# Reading mutations in a nanobody against a Tistrella peptidase

The target is a protein from Tistrella annotated as peptidase S1, possibly just one domain of it. The site consists of beta strands and neighbouring loops, with many small or nonpolar residues and several tyrosines.

Target sequence: MFVGGCLMLCPQALAADPEGARMAAPHFGTVQLTSGFVQDPYPVGVIGGGTVPAADFVAGCPGFLGGDRPDLVLDFQAGNRPLHLYAVAASDTALVVGFPDGSWRCADDGAAGDRNPALTIDAPASGRYAIWLAGVERRDLPVPGAVIVSEVEPYR

Starting nanobody: QVQLQESGGGLVQPGGSLRLSCAASGSTVSNNPVGWYRQAPGKQREPVAISLNPGIIVYAEPVKGRFTISRDNAQNKVYLQMNSLKPEDTAVYYCWLVDALRERASWGQGTQVTVSS

Predicted structure:
Amino acid sequence: MFVGGCLMLCPQALAADPEGARMAAPHFGTVQLTSGFVQDPYPVGVIGGGTVPAADFVAGCPGFLGGDRPDLVLDFQAGNRPLHLYAVAASDTALVVGFPDGSWRCADDGAAGDRNPALTIDAPASGRYAIWLAGVERRDLPVPGAVIVSEVEPYR
Amino acid sequence: QVQLQESGGGLVQPGGSLRLSCAASGSTVSNNPVGWYRQAPGKQREPVAISLNPGIIVYAEPVKGRFTISRDNAQNKVYLQMNSLKPEDTAVYYCWLVDALRERASWGQGTQVTVSS
Repeated sequence: MFVGGCLMLCPQALAADPEGARMAAPHFGTVQLTSGFVQDPYPVGVIGGGTVPAADFVAGCPGFLGGDRPDLVLDFQAGNRPLHLYAVAASDTALVVGFPDGSWRCADDGAAGDRNPALTIDAPASGRYAIWLAGVERRDLPVPGAVIVSEVEPYR
Repeated sequence: QVQLQESGGGLVQPGGSLRLSCAASGSTVSNNPVGWYRQAPGKQREPVAISLNPGIIVYAEPVKGRFTISRDNAQNKVYLQMNSLKPEDTAVYYCWLVDALRERASWGQGTQVTVSS
């Protein structure tokens, strides 16, 4: 825990603070799901995008996100199945996820931009997943879309 | 397979009203993000009104207070009530839906709204 690392007033001229953002209340809600959830796939609508480079959260991640809080939080009670997270939007995106153990992953739409961003977590931990839909086309462009949570095979 | 069909566009005087309708087939309105975009001549398509999950609606700033999005889950339709219309609202309006089952967004063909004196 790095709480003691900010012994004075926290800096006002702050670069991205991914750990602070990961723990902040989300813009578009917290979803509580337990493995085996009946509505599968489970869509959660968000407005993604923002002003902070996603690369500040995950090196090499394209796009821009809201750097002070997640678009969505998933409180997940895991079972024995893989967990799939997808992003669907009207424009190109990347999916940025902060995991319960404090690690981070980014998925983009591939080199040609011809697939939805998708993450498969083969052995998911139970806990809090902080999720952003980063807008790839330009900074500070609102990106309406959905994060889709699923335990079934992607795309039929 | 998902099809979205808009209707209700037309020519209207400034200050007038129109109600756009979007009928969905092959997907459901009730559980998916839905909304309206518009594209004015020479401009990029932009979001106008988006209905996210239940109880969360986002409007573009130029239309706040004048436009209202709503759903009819029983008839599988989305509406856009447009009041106090201005010439700058002139555009083709498109219905948009995220289909969670197919993991893709779908667009309607568009309906023309022209606000002219």

Every structure and every effect on binding described here comes from computation, not from experiment. Each candidate mutates the baseline, the best nanobody so far. Numbering is sequential along each chain and follows no antibody scheme.

## p.Leu52Ala/p.Ala100Leu

Leu52, in binding loop CDR2, rests on target Phe28, Gly45, Val46 and Ile47, while CDR3's Ala100 meets target Pro43 and Ile148. The predicted call on this pair: far worse.

No reliable pose emerges. Lost packing at 52 or crowding at 100 could be responsible, and neither mutation is kept.

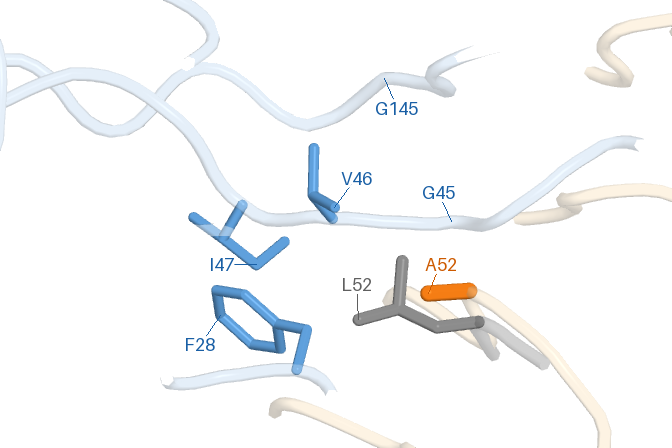
p.Leu52Ala overlaid on the baseline pose, with the old side chain gray, the new one orange, and target residues including Phe28 and Ile47 blue. Only one of the repeated predictions is pictured each time, with dashes for its possible hydrogen bonds; a bond that most other predictions lack is treated as absent in the text.

## p.Asn53Val

Asn53 in CDR2 has no consistent target contact. When valine replaces it, predicted binding is greatly weakened.

The complex cannot be placed confidently, so contacts offer no explanation. Valine branches close to the backbone and may disturb the loop's shape.

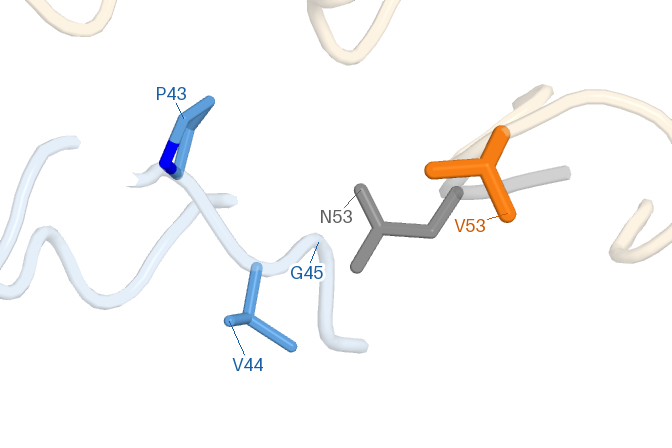
p.Asn53Val overlaid on the baseline pose, with target Pro43, Val44 and Gly45.

## p.Ala100Glu

Ala100, against target Pro43 and Ile148, now changes alone. Compared with the baseline, glutamate is computed to be far worse.

Again the pose is uncertain. A long, charged side chain probably fits poorly where a methyl group meets nonpolar neighbours.

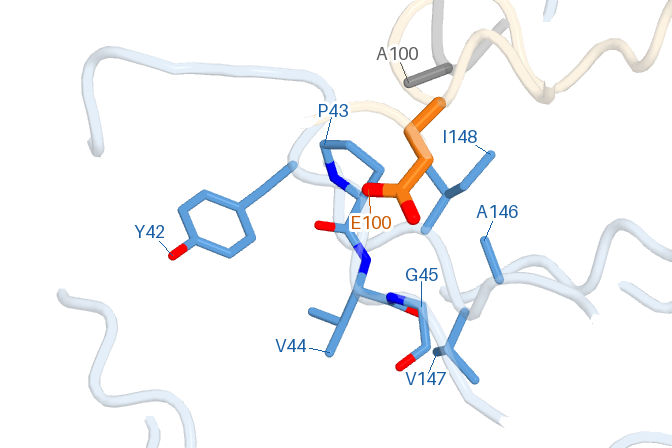
p.Ala100Glu overlaid on the baseline pose, with target Pro43, Ala146 and Ile148.

## p.Glu103Arg/p.Arg104Lys

In CDR3, Glu103 lies against target Tyr86 and Tyr155, its backbone hydrogen-bonded to target Asn116. Binder Arg104 grazes target Val88. The prediction for this pair: far worse.

Arg103 keeps the backbone bond and adds hydrogen bonds to target Ser150 and the Val152 backbone. Lys104 makes little contact, and binder Trp96 loses target Ala90. The richer contacts do not explain the decline, though partly burying arginine's charge may be costly.

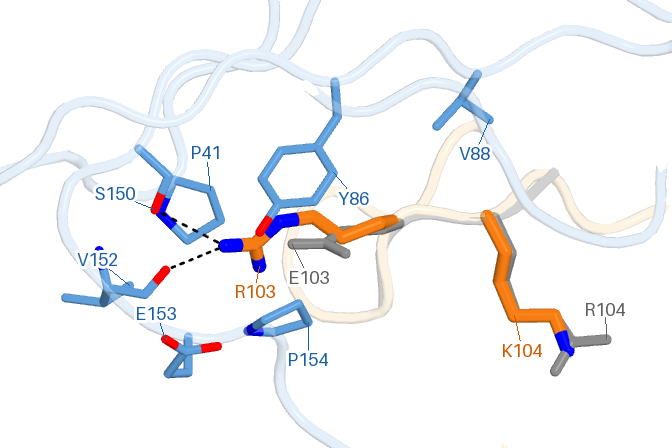
p.Glu103Arg/p.Arg104Lys with target Tyr86, Val88, Ser150 and Val152.

## p.Glu103Gln

The same Glu103, beside target Tyr86 and Tyr155, becomes its neutral counterpart. With glutamine introduced, predicted binding improves, and this becomes the baseline.

Gln103 touches target Tyr86 and Ile148 and retains the Asn116 bond. The binder's framework Gln44 gains a hydrogen bond to target Arg138. An amide of similar size probably gives up water more easily than a carboxylate does.

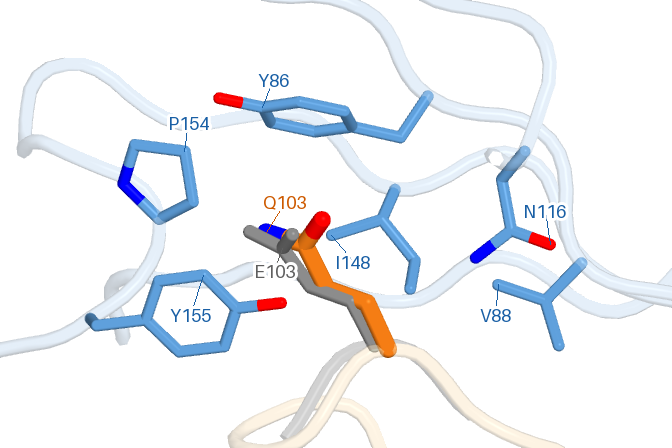
p.Glu103Gln with target Tyr86, Asn116, Ile148 and Tyr155.

## p.Pro33Ile/p.Val58Leu

Pro33 in CDR1 covers target Gly45, and Val58 in CDR2 meets target Ile47. Against the baseline, the pair is computed to be about equivalent and is not kept.

Ile33 additionally reaches target Ala146, while Leu58 keeps the same partner. These nonpolar swaps may simply exchange one adequate fit for another.

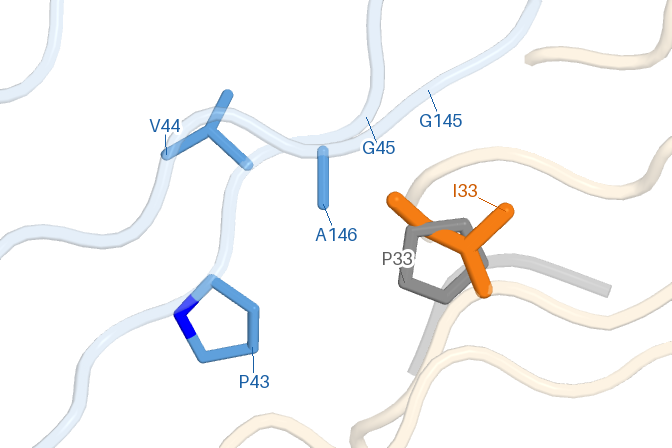
p.Pro33Ile with target Gly45 and Ala146.

## p.Leu52Thr/p.Leu101Val

Leu52 spans target Phe28 and Gly45 through Ile47, whereas Leu101 in CDR3 only brushes target Pro41 and Pro154. The predicted call: better, and both mutations carry forward.

The pose shifts. Thr52 hydrogen-bonds to the target's Gly45 backbone, and Val101 settles on target Pro41. Binder Asn31 gains a backbone bond to target Gln39, while binder Tyr37 leaves target Ala90. Glycine leaves a strand's backbone accessible, which plausibly suits a short hydroxyl side chain, but neither mutation can be credited alone.

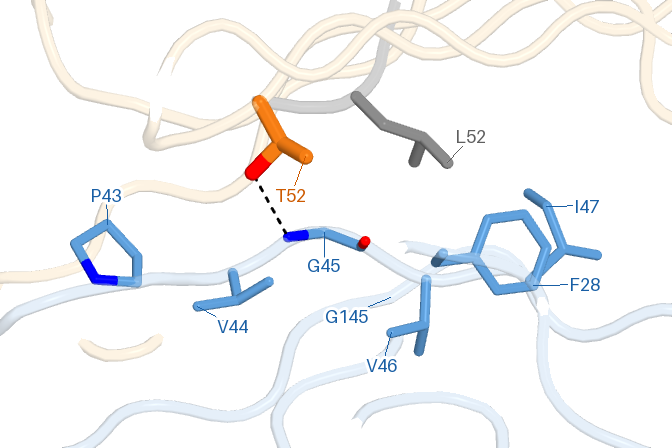
p.Leu52Thr with target Phe28, Gly45, Val46 and Ile47.

## p.Asn32Val/p.Gln103Ile

Asn32 in CDR1 skims target Pro43, and Gln103 contacts target Tyr86 and Asn116. When both mutations enter the baseline, modelled binding weakens sharply.

Val32 remains peripheral and Ile103 adds target Ile148, but binder Gln44 loses its bond to target Arg138, and binder Pro47 and Ile50 lose packing. Either branched residue might alter its loop and unsettle distant contacts.

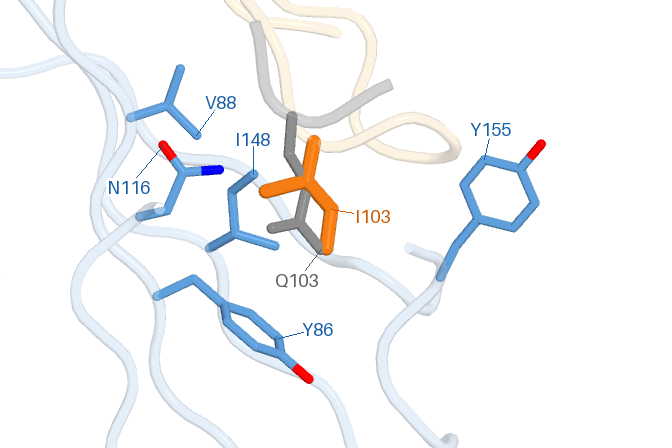
p.Gln103Ile with target Tyr86, Asn116 and Ile148.

## p.Pro33Leu/p.Ile50Leu

Pro33 now lies along target Pro43, Val44 and Gly45, and CDR2's Ile50 covers target Phe28, Gly45 and Val46. Relative to the baseline, this candidate is predicted to be far worse.

Leu33 meets target Gly45, Gly145 and Ala146, while Leu50 holds only target Ile47. The bond from binder Gln44 to target Arg138 disappears, as does that from binder Asn53 to target Pro43. Together the leucines seem to spoil the fit along the strand.

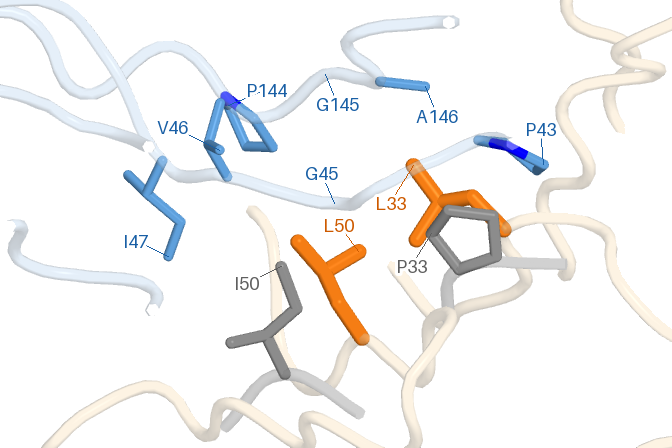
p.Pro33Leu/p.Ile50Leu with target Gly45, Ile47, Gly145 and Ala146.

## p.Pro54Ala

Pro54 in CDR2 lightly touches target Val31 and Tyr42. The computed call on alanine: no real difference, so proline stays.

Ala54 is similarly marginal, which may explain the tolerance. Binder Gln44 and Thr52 lose their bonds to target Arg138 and Gly45, suggesting that neither bond is indispensable.

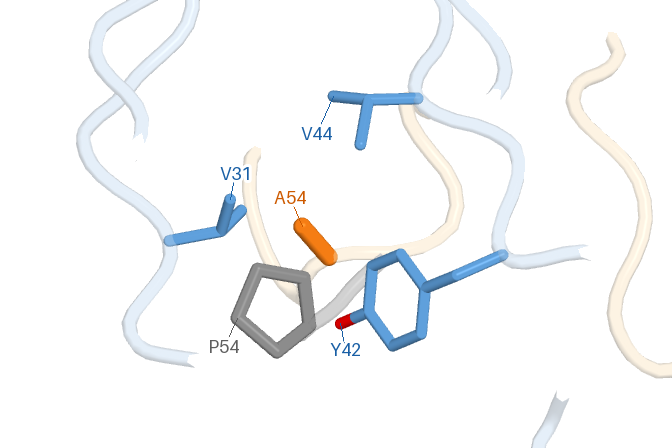
p.Pro54Ala with target Val31, Tyr42 and Val44.

## p.Asn53Leu

In the current pose, Asn53 leans on target Tyr42 and hydrogen-bonds to the target's Pro43 backbone. When leucine takes its place, predicted binding is essentially unchanged, and the baseline stands.

Leu53 rests against target Pro43, so nonpolar contact may offset the missing bond. Unlike the earlier valine, leucine branches farther from the backbone, although the baseline also differs between those candidates.

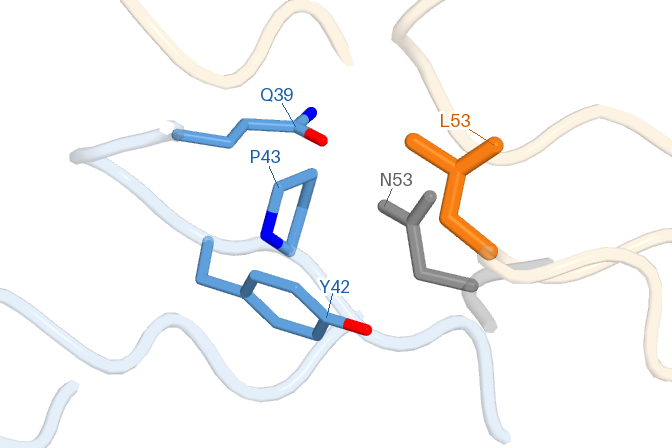
p.Asn53Leu with target Gln39, Tyr42 and Pro43.

## p.Asn53Gln

Asn53, still engaging target Tyr42 and Pro43, is lengthened by one carbon. Set against the baseline, glutamine is modelled as roughly equivalent and is not adopted.

Gln53 reproduces both interactions, though binder Ile56 loses target Phe28 and Gly29. The extra reach apparently offers nothing useful.

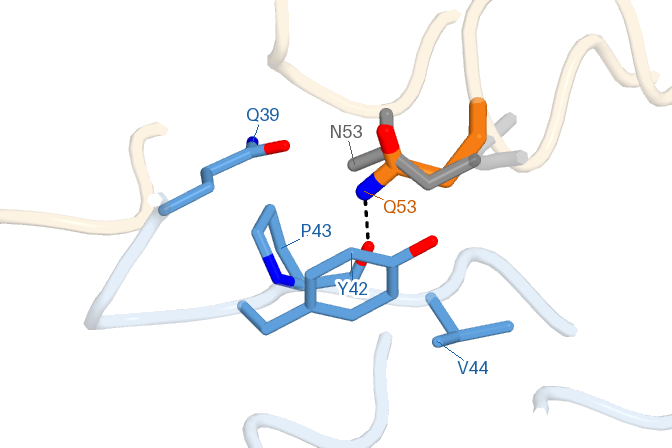
p.Asn53Gln with target Tyr42 and Pro43.

## p.Ala105Ile

Ala105 in CDR3 touches only target Ala89. The prediction for isoleucine: better, making this the baseline.

Ile105 spreads across target Val88, Ala89, Ala90 and Pro144, while binder Trp96 gives up target Gly145. The larger side chain probably buries a nonpolar patch that alanine leaves mostly uncovered.

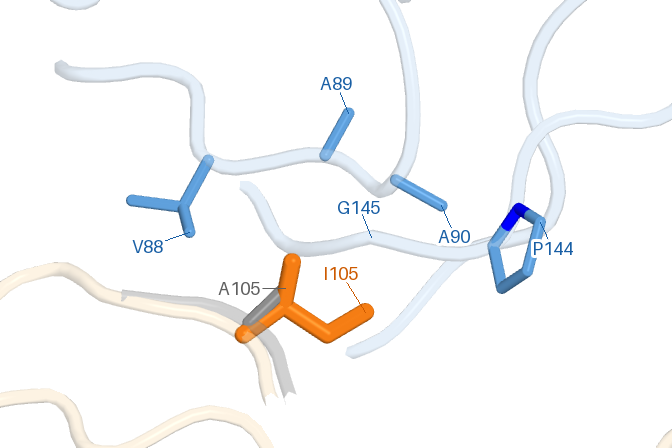
p.Ala105Ile with target Val88, Ala89, Ala90 and Pro144.

## p.Ile50Met

Ile50 sits on target Phe28, Gly45 and Val46. When methionine is introduced, predicted binding is weakened.

Met50 keeps those partners, and binder Gln44 loses a bond to the target's Asp140 backbone. The local contacts do not explain the result, but flexible methionine may cost more to hold still.

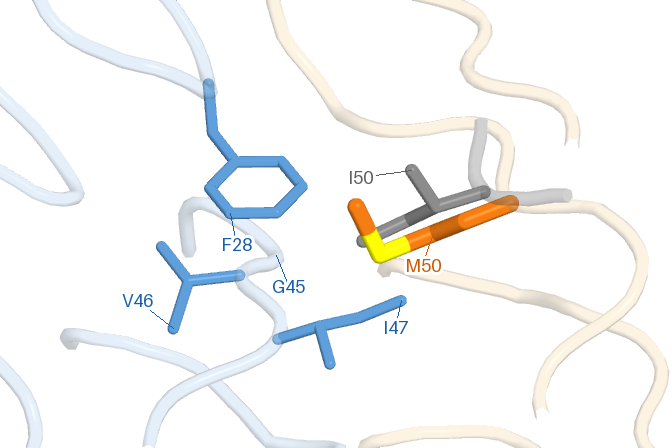
p.Ile50Met with target Phe28, Gly45 and Val46.

## p.Val98Asn

Val98 in CDR3 nestles among target Val88, Gly145 and Ala146. Compared with the baseline, asparagine is computed to be far worse.

No dependable pose remains. An amide buried here would probably shed water without finding replacement hydrogen bonds.

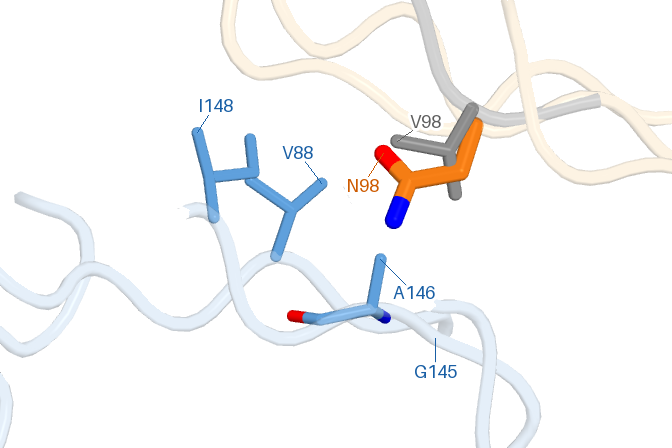
p.Val98Asn overlaid on the baseline pose, with target Val88, Gly145 and Ala146.

## The resulting design and the target's preferences

The best design carries p.Leu52Thr/p.Leu101Val/p.Glu103Gln/p.Ala105Ile. Its modelled interface is confident, and its predicted binding is far better than that of the starting nanobody.

Final sequence: QVQLQESGGGLVQPGGSLRLSCAASGSTVSNNPVGWYRQAPGKQREPVAISTNPGIIVYAEPVKGRFTISRDNAQNKVYLQMNSLKPEDTAVYYCWLVDAVRQRISWGQGTQVTVSS

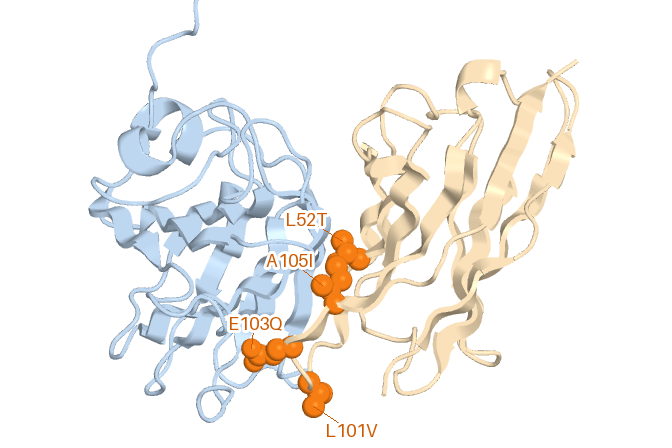
The final complex, with the target pale blue, the binder pale orange and side chains that differ from the start as orange spheres.

The predictions favor a closely fitted, nonpolar CDR3: Trp96, Val98 and Ile105 over the target patch around Val88 and Pro144, and compact Ala100 and Val101 by target Pro41. At binder position 103, neutral glutamine is preferred to glutamate beside target Tyr86.

Along the target's Gly45 strand, they favor binder Pro33, Ile50 and Thr52, the last supported only together with Val101. Binder Asn31 and Gln44 add hydrogen bonds to target loops. In the shifted pose, binder position 53 accepts leucine or glutamine and 54 accepts alanine, without gain.

The predictions argue against asparagine at binder position 98, glutamate at 100, methionine at 50 and, at least in the starting design, valine at 53. Extra contacts alone are a poor guide: added bulk is favored where it covers available nonpolar surface, as at 105.